A surface that mixes aromatic rings with charged side chains poses a double problem: a binder has to cover the rings while compensating any polar groups that it takes away from water. The site considered here, on a bacterial HD superfamily hydrolase, was of this kind, with tyrosine, proline and tryptophan lying among acidic and basic residues in loops and helices. The binder was a nanobody, and a script chose its changes. All structures and effects on binding described here were inferred by computation, not observed in experiments.

Target sequence: MNSRISKPLLGLLRSRFELDWHGIHGVRHWARVRRNGLLLAQSTGADVAVVEYFAFVHDVARVNDDYDPWHGERAAEFAFSLCPQTIDLKRSQLKKLTDACREHSEGYTEADITVMTCWDADRLDLGRVGIRPNPEYLCTSAAKDPGVLEAAYRRSLPDYHV

Starting nanobody, numbered sequentially along the chain: QVQLQESGGGLVQAGGSLRLSCAASGTISSIYASGWYRQAPGKERELVASISRDGETDYADSVKGRFTISRDNAKNTVYLQMNSLKPEDTAVYYCAVKLRDSDTGPFTTKYWGQGTQVTVSS

Co-folded model of the target and the binder:
């Protein structure tokens, strides 16, 4: 009931997304990023609304699964266009969301705490592409915790079973 | 390391044209993508045009049909042809490149030029 990822929003995301819905950059990735982000936010105090929207928007504008250097900029533009009707954020929250999307692939580690939490949530899911997250490219102390890192990494592996 | 030098900005009347150039030097073999951003006073920087290593281009809706990005690989230079200019196009225009560096794993590095002013008078 209290999901910020509404059915209308999910429909817009599905229609915008050009790749395999269940591929390495699709809805399963987004769900794990949301899970990671909400967990981290308990320690970081990040804005959970921004974190949840980031998880589902940040890769929606990809046109391939390889190197797509401007997909963050396209995601930010798309998110901006959906506010306030489908993405319910104040202007200051929307700025954090679009900043997080725009630069999420750049390896940056210093920003607003909500933006850093978003980036860490995404970077903790790198096992899906065969990469163990490197603490040097994580932003928050919460994400650098070995237990948090290992658990998120394992969830992101292709052969993960509950 | 990559150095970027923009040129071609200036003052132009509405409806006019300008051609921006961005010459790259240094370790240019690592350049994966190039783009032009702009930032008007009091606004956030925005991507207006991009070109990938494979030559694929993309444009912001506000400039489609008026701006054209292109590349001359022999000169290591990226161009932005700006036609039918409007006062709303007034901004500092920045060339940017993204490098793929094996030392950064899955991440890219972005380098910026110093910017060139474009002013479109009504």
């Amino acid at each position: 009931m209290n999901s910020r990822i509404s059915k209308p929003l999910l429909g817009l995301l599905r229609s915008r997304f050009e790749l395999d819905w269940h591929g390495i950059h699709g809805v399963r990735h987004w769900a794990r990023v949301r899970r990671n982000g909400l967990l981290l936010a308990q320690s970081t105090g990040a804005d959970v609304a921004v974190v949840e929207y980031f998880a589902f928007v940040h890769d929606v504008a990809r046109v391939n699964d390889d190197y797509d250097p401007w997909h963050g900029e396209r995601a930010a533009e798309f998110a901006f266009s959906l506010c306030p009707q489908t993405i319910d954020l104040k202007r200051s929250q929307l700025k954090k969301l679009t900043d997080a999307c725009r630069e999420h692939s750049e390896g940056y580690t210093e920003a607003d705490i909500t933006v850093m939490t978003c980036w860490d949530a995404d970077r903790l899911d790198l096992g899906r592409v065969g990469i163990r997250p490197n603490p040097e490219y994580l932003c928050t102390s919460a994400a650098k915790d070995p237990g948090v890192l290992e658990a998120a990494y394992r969830r992101s592996l292709p052969d993960y079973h509950v | 390391q990559v150095q970027l030098q923009e040129s071609g900005g200036g003052l132009v009347q509405a409806g006019g044209s300008l051609r921006l150039s961005c010459a790259a030097s240094g370790t240019i073999s690592s350049i994966y993508a190039s783009g032009w951003y702009r930032q008007a006073p009091g606004k956030e920087r925005e991507l207006v045009a991009s070109i990938s290593r494979d030559g694929e281009t993309d444009y912001a809706d506000s400039v489609k049909g008026r701006f054209t990005i292109s590349r001359d690989n022999a000169k290591n230079t990226v161009y932005l042809q700006m036609n039918s200019l409007k006062p709303e196009d007034t901004a500092v225009y920045y060339c940017a490149v993204k490098l793929r560096d094996s030392d950064t794993g899955p991440f890219t590095t972005k380098y910026w030029g110093q910017g060139t002013q474009v002013t479109v008078s009504s």

In the starting model, the nanobody's Ala33, Tyr37, Leu47, Ser50 and Lys98 gathered around the target's Trp70. Lys98 also formed salt bridges with target Glu73 and Glu106, while Pro106 and Phe107, further along CDR3, covered a patch that included target Leu126, Ile131 and Tyr137. This design served as the initial lead.

The first mutant, G35R/S50E/R100L, was expected to be a much weaker binder. In the nanobody, Gly35 had grazed target Trp70, Ser50 had rested against the same residue, and Arg100 had lain against target Tyr67. The mutant could not be placed reliably on the target. Long, charged side chains may have crowded the tryptophan, although the effect could not be assigned to any one change.

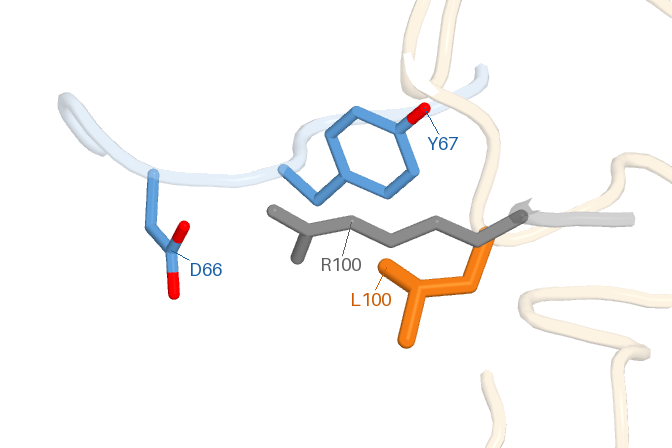
R100L is shown near target Asp66 and Tyr67, with the mutant laid onto the earlier pose, the old side chain in gray, the new one in orange and target residues in blue. Dashes in these pictures mark polar contacts in a single prediction; a bond that most other predictions lack is treated as absent in the text.

S34E, in CDR1, was predicted to boost binding, and this mutant became the current lead. Like the serine, the glutamate made only glancing contact with target Trp70. The differences appeared around target Tyr67, which lost its contact with nanobody Arg100 but gained packing from Ser52 and backbone hydrogen bonds with Tyr32 and Arg53. The benefit may therefore have been indirect, arising from the way the loops settled.

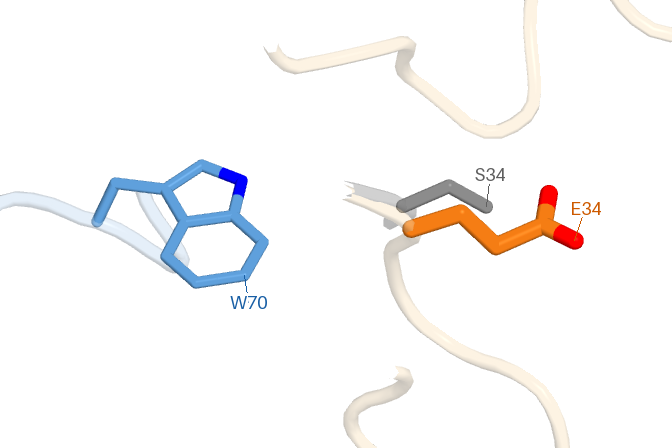
S34E is shown beside target Trp70.

With F107E, predicted affinity was far lower. The CDR3 phenylalanine had nestled against target Gly107, Arg123 and Tyr137, and without it no dependable model of the complex emerged. Although a glutamate might in principle pair with the arginine, this patch seemed to favor a broad, nonpolar ring over a carboxylate that is costly to remove from water.

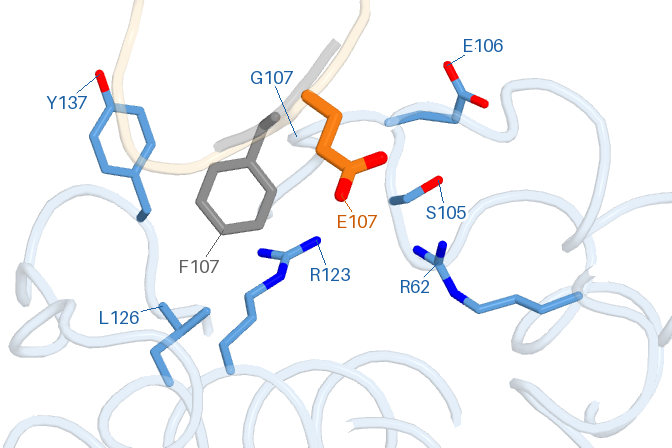
F107E is shown among target residues including Gly107, Arg123, Leu126 and Tyr137.

K98F was predicted to destabilize the complex severely. The CDR3 lysine had lain against target Trp70, hydrogen-bonded to the backbone of Pro69 and paired with Glu73 and Glu106. Phenylalanine offers a nonpolar surface but neither a charge nor a side-chain hydrogen-bond donor, which plausibly explained why the mutant had no well-defined position on the target.

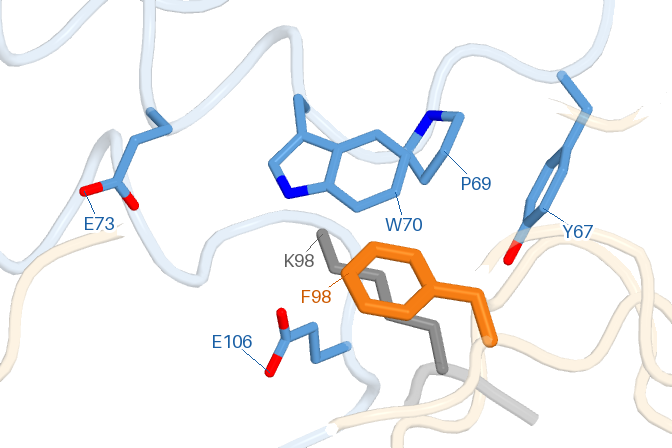
K98F is shown with target Tyr67, Pro69, Trp70, Glu73 and Glu106.

The double change G35W/T109D was predicted to diminish binding greatly. Nanobody Gly35 and Thr109 had only brushed target Trp70 and Glu106, respectively, and the new arrangement was too uncertain to interpret. An indole may not have fitted in place of glycine, or the aspartate may have been repelled by Glu106.

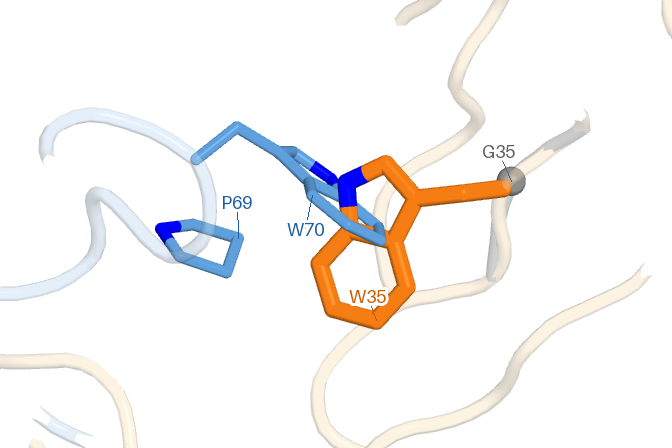
G35W is shown near target Pro69 and Trp70, with the mutant superimposed on the earlier pose.

The T108E mutant was expected to be a far weaker binder. In CDR3, Thr108 had hydrogen-bonded to target Ser105 through both backbone and side chain, and also to Glu106. No reliable pose was found for the mutant, but replacing a hydroxyl with a carboxylate would have removed a donor and probably brought like charges together.

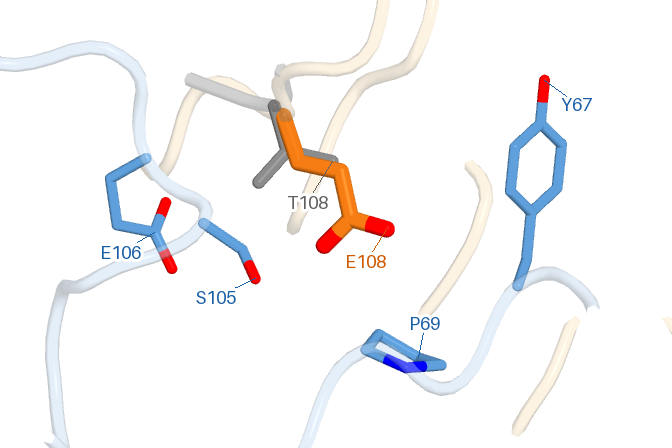
T108E is shown with target Tyr67, Pro69, Ser105 and Glu106.

For T104M/T109K, predicted affinity was higher, and both CDR3 changes joined S34E in the current lead. Before and after, position 104 had only marginal contact with target Tyr137, as did position 109 with target Glu106, so the contacts did not explain the gain. A positive charge near an acidic residue was one possible contribution, but neither change was tested alone.

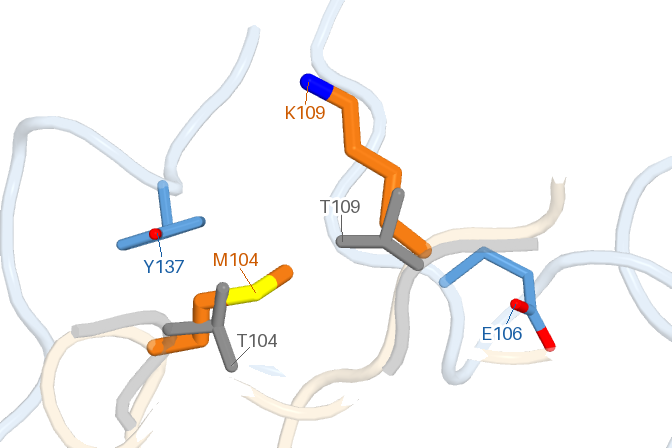
T104M and T109K are shown with target Glu106 and Tyr137.

A33G/S52D/T108Y was predicted to stabilize the complex, and all three changes were carried forward. Nanobody Tyr108 kept the backbone hydrogen bond to target Ser105, added a hydrogen bond to the backbone of Asp68, and packed against Asp68, Pro69 and Ser105. Nanobody Gly33 gave up most of the alanine's contact with target Pro69 and Trp70, and Asp52 lost the serine's contact with target Tyr67.

Nearby, the backbone of nanobody Ile51 gained a hydrogen bond to target Trp70, while Lys98 settled against target Pro69 and Arg100 against target Tyr67. Nanobody Tyr32 loosened its hold on that loop, and Glu44 lost its salt bridge to target Arg102. The larger side chain at 108 and the smaller one at 33 may together have improved the fit, though their shares could not be separated.

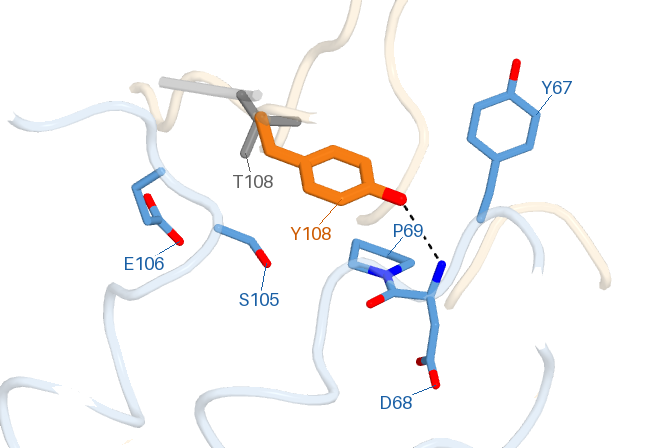
T108Y is shown with target Tyr67, Asp68, Pro69, Ser105 and Glu106.

E34V was predicted to be harmful to binding. Valine, like glutamate, scarcely reached target Trp70, but the hydrogen bond between that tryptophan and nanobody Ile51 disappeared. Glutamate had now been favored over both serine and valine, perhaps because it helped to position neighboring parts of the nanobody.

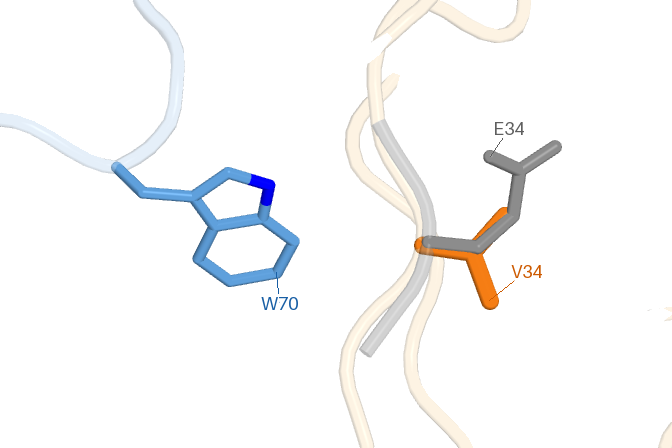
E34V is shown beside target Trp70.

Predicted affinity was much lower with G35E. Where glycine had skimmed target Trp70, the glutamate hydrogen-bonded to target Tyr67, and the nanobody shifted. New contacts formed, including a hydrogen bond from its Ser50 to Trp70, but framework residues Tyr37, Glu44 and Leu47 lost their respective contacts with target Trp70, Lys95 and Glu73. The added side chain was apparently accommodated at the expense of the original seating.

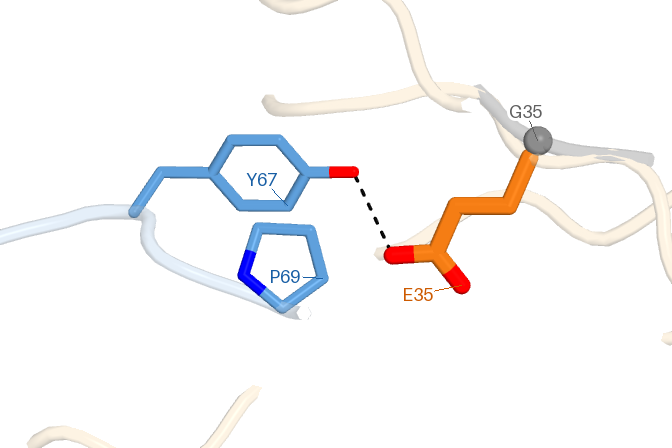
G35E is shown near target Tyr67 and Pro69, with the previous nanobody laid onto the new pose.

The CDR3 mutant P106M/K110N was expected to be a weaker binder. Methionine retained the proline's contact with target Ile131 and exchanged Leu126 for Val129. Asparagine offered only a hydrogen bond to target Glu106, where lysine had formed salt bridges with Glu73 and Glu106. Nanobody Lys98 also lost its bonds to target Glu73 and the Pro69 backbone, and Ile51 its bond to target Trp70. Poorer charge pairing was a likely cause, although removing proline could also have loosened the loop.

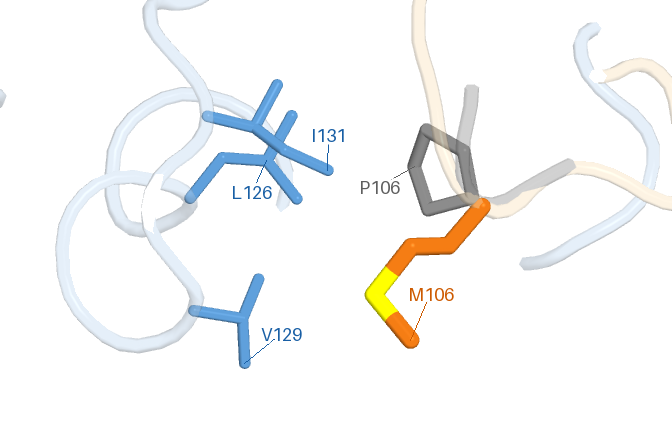
P106M is shown with target Leu126, Val129 and Ile131.

G33S was predicted to diminish binding sharply. The serine made more contact than glycine had, packing against target Pro69 and Trp70 and hydrogen-bonding to the latter, while nanobody Arg53 and Tyr108 gained contact with target Tyr67. However, the backbone of nanobody Ile51 lost its bond to Trp70. That bond had also been absent with alanine at position 33, suggesting that even a small side chain there obstructed a better arrangement around the indole.

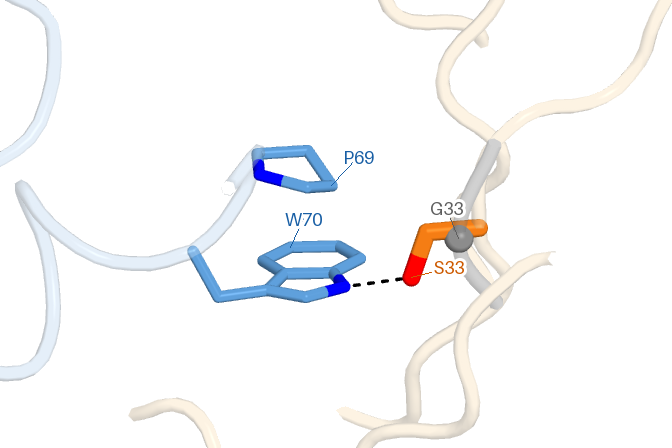
G33S is shown with target Pro69 and Trp70.

The change G35M was predicted to be very harmful to binding. It put a flexible, uncharged side chain at the edge of target Trp70, and no credible pose resulted. Since glutamate alone had also fared badly, as had arginine and tryptophan in combinations, the likeliest constraint was space, or a backbone shape that suited glycine.

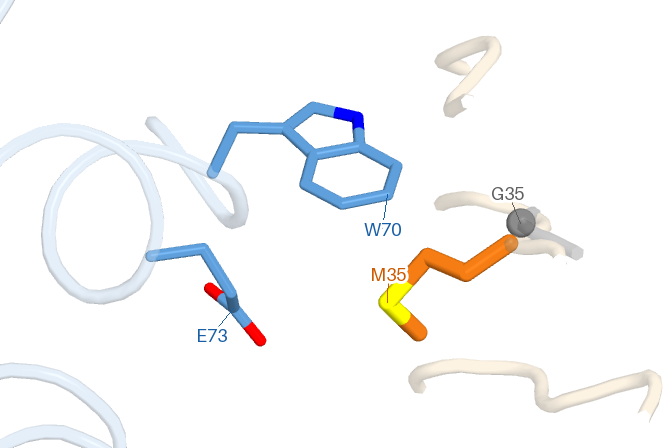
G35M is shown with target Trp70 and Glu73.

S50D/D103V was predicted to destabilize the complex markedly. In CDR2, Asp50 kept the serine's contact with target Trp70 and added a salt bridge to Arg74, while in CDR3, Val103 lost only a faint contact with target Tyr137. These contacts did not account for the result. One possibility was that burying a carboxylate beside the indole cost more than the salt bridge returned.

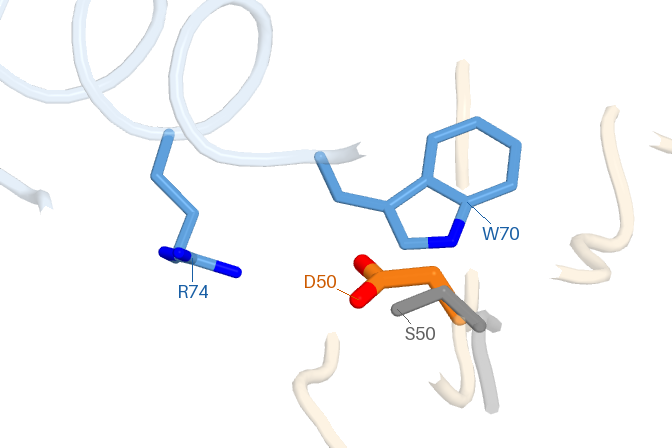
S50D is shown with target Trp70 and Arg74.

For Y32D/S50Y/K98R, predicted affinity was far lower. Nanobody Tyr32 had leaned on target Tyr67, Ser50 had bordered target Trp70, and Lys98 had bridged target Glu73 and Glu106. The mutant's placement was unresolved. Lost aromatic packing, added bulk beside the tryptophan and the different geometry of arginine could each have contributed.

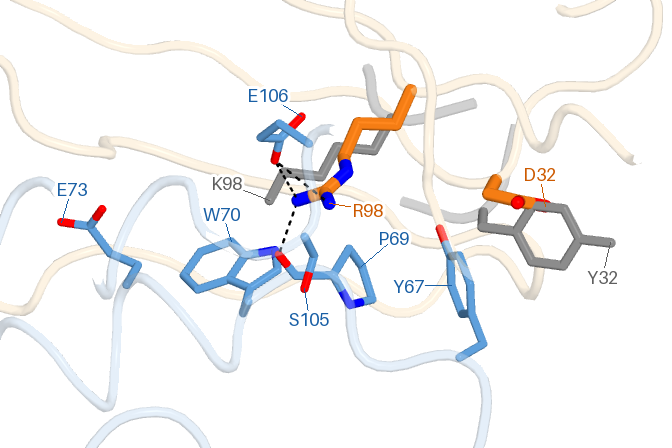
K98R and Y32D are shown with target residues including Tyr67, Trp70, Glu73 and Glu106.

With Y108H, the nanobody was expected to be a much weaker binder. Histidine preserved the backbone pairing with target Ser105 and lay against Tyr67 and Pro69, but lacked the tyrosine's hydrogen bond to Asp68 and its packing on Asp68 and Ser105. The bond from nanobody Ile51 to target Trp70 also vanished. An aromatic ring alone seemed insufficient, and the reach of the tyrosine hydroxyl probably mattered.

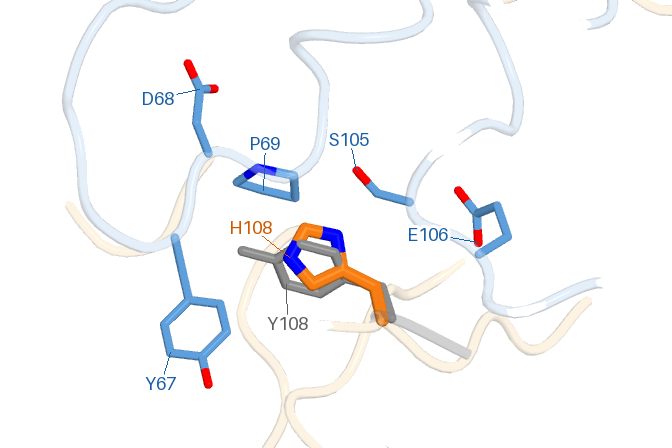
Y108H is shown with target Tyr67, Asp68, Pro69, Ser105 and Glu106.

E56Y, in CDR2, was predicted to be helpful to binding and was retained. The glutamate had made no lasting contact, whereas the tyrosine packed against target Val63 and Arg74, a nonpolar group and a cation that can both suit an aromatic ring. The backbone of nanobody Glu34 gained a hydrogen bond to target Trp70 and Phe107 gained contact with target Glu106, although Glu44 lost its salt bridge to target Lys95. The gain probably came from extending the interface.

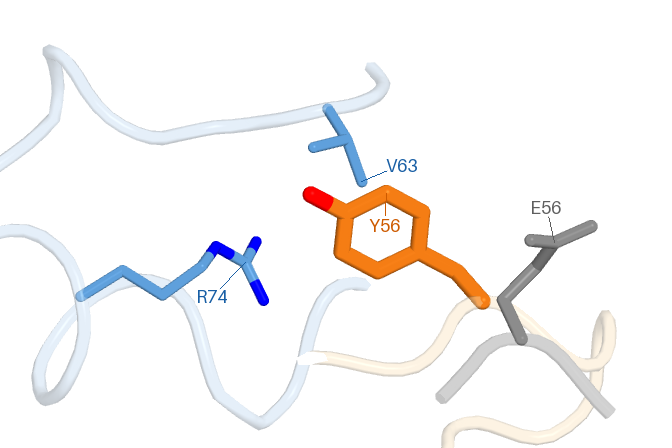
E56Y is shown with target Val63 and Arg74.

This mutant was the best design overall. It carried A33G/S34E/S52D/E56Y/T104M/T108Y/T109K, had a confidently modelled interface, and was expected to be a far stronger binder than the starting nanobody.

Final sequence: QVQLQESGGGLVQAGGSLRLSCAASGTISSIYGEGWYRQAPGKERELVASIDRDGYTDYADSVKGRFTISRDNAKNTVYLQMNSLKPEDTAVYYCAVKLRDSDMGPFYKKYWGQGTQVTVSS

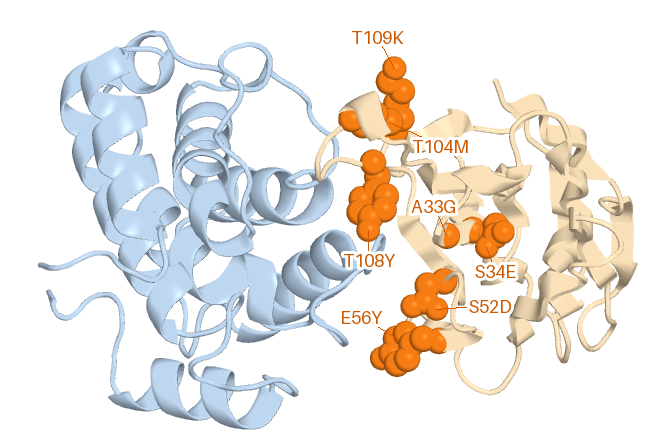
The whole final complex is shown with the target in pale blue, the nanobody in pale orange and the side chains that differ from the start as orange spheres.

Taken together, the predictions favored a binder that enclosed target Trp70 without crowding it. That meant glycine at nanobody positions 33 and 35, a small, neutral serine at 50, packing from Tyr37 and Leu47, and backbone hydrogen bonds from positions 34 and 51, with glutamate the preferred residue of those tried at 34. The target's acidic Glu73 and Glu106 were best met by lysine at 98, supported by another at 110. Aromatic side chains were favored further out: phenylalanine at 107 against target Arg123 and Tyr137, tyrosine at 108 spanning target Asp68 and Ser105, and tyrosine at 56 against target Val63 and Arg74.

The predictions disfavored added bulk at 33 or 35, acidic side chains at 107 or 108, the shorter histidine ring at 108 and loss of the charge at 98. Acidic residues at 50 were also suspect, though tried only alongside other changes. A new hydrogen bond or salt bridge did not ensure higher predicted affinity, particularly when it came at the expense of the fit around the tryptophan.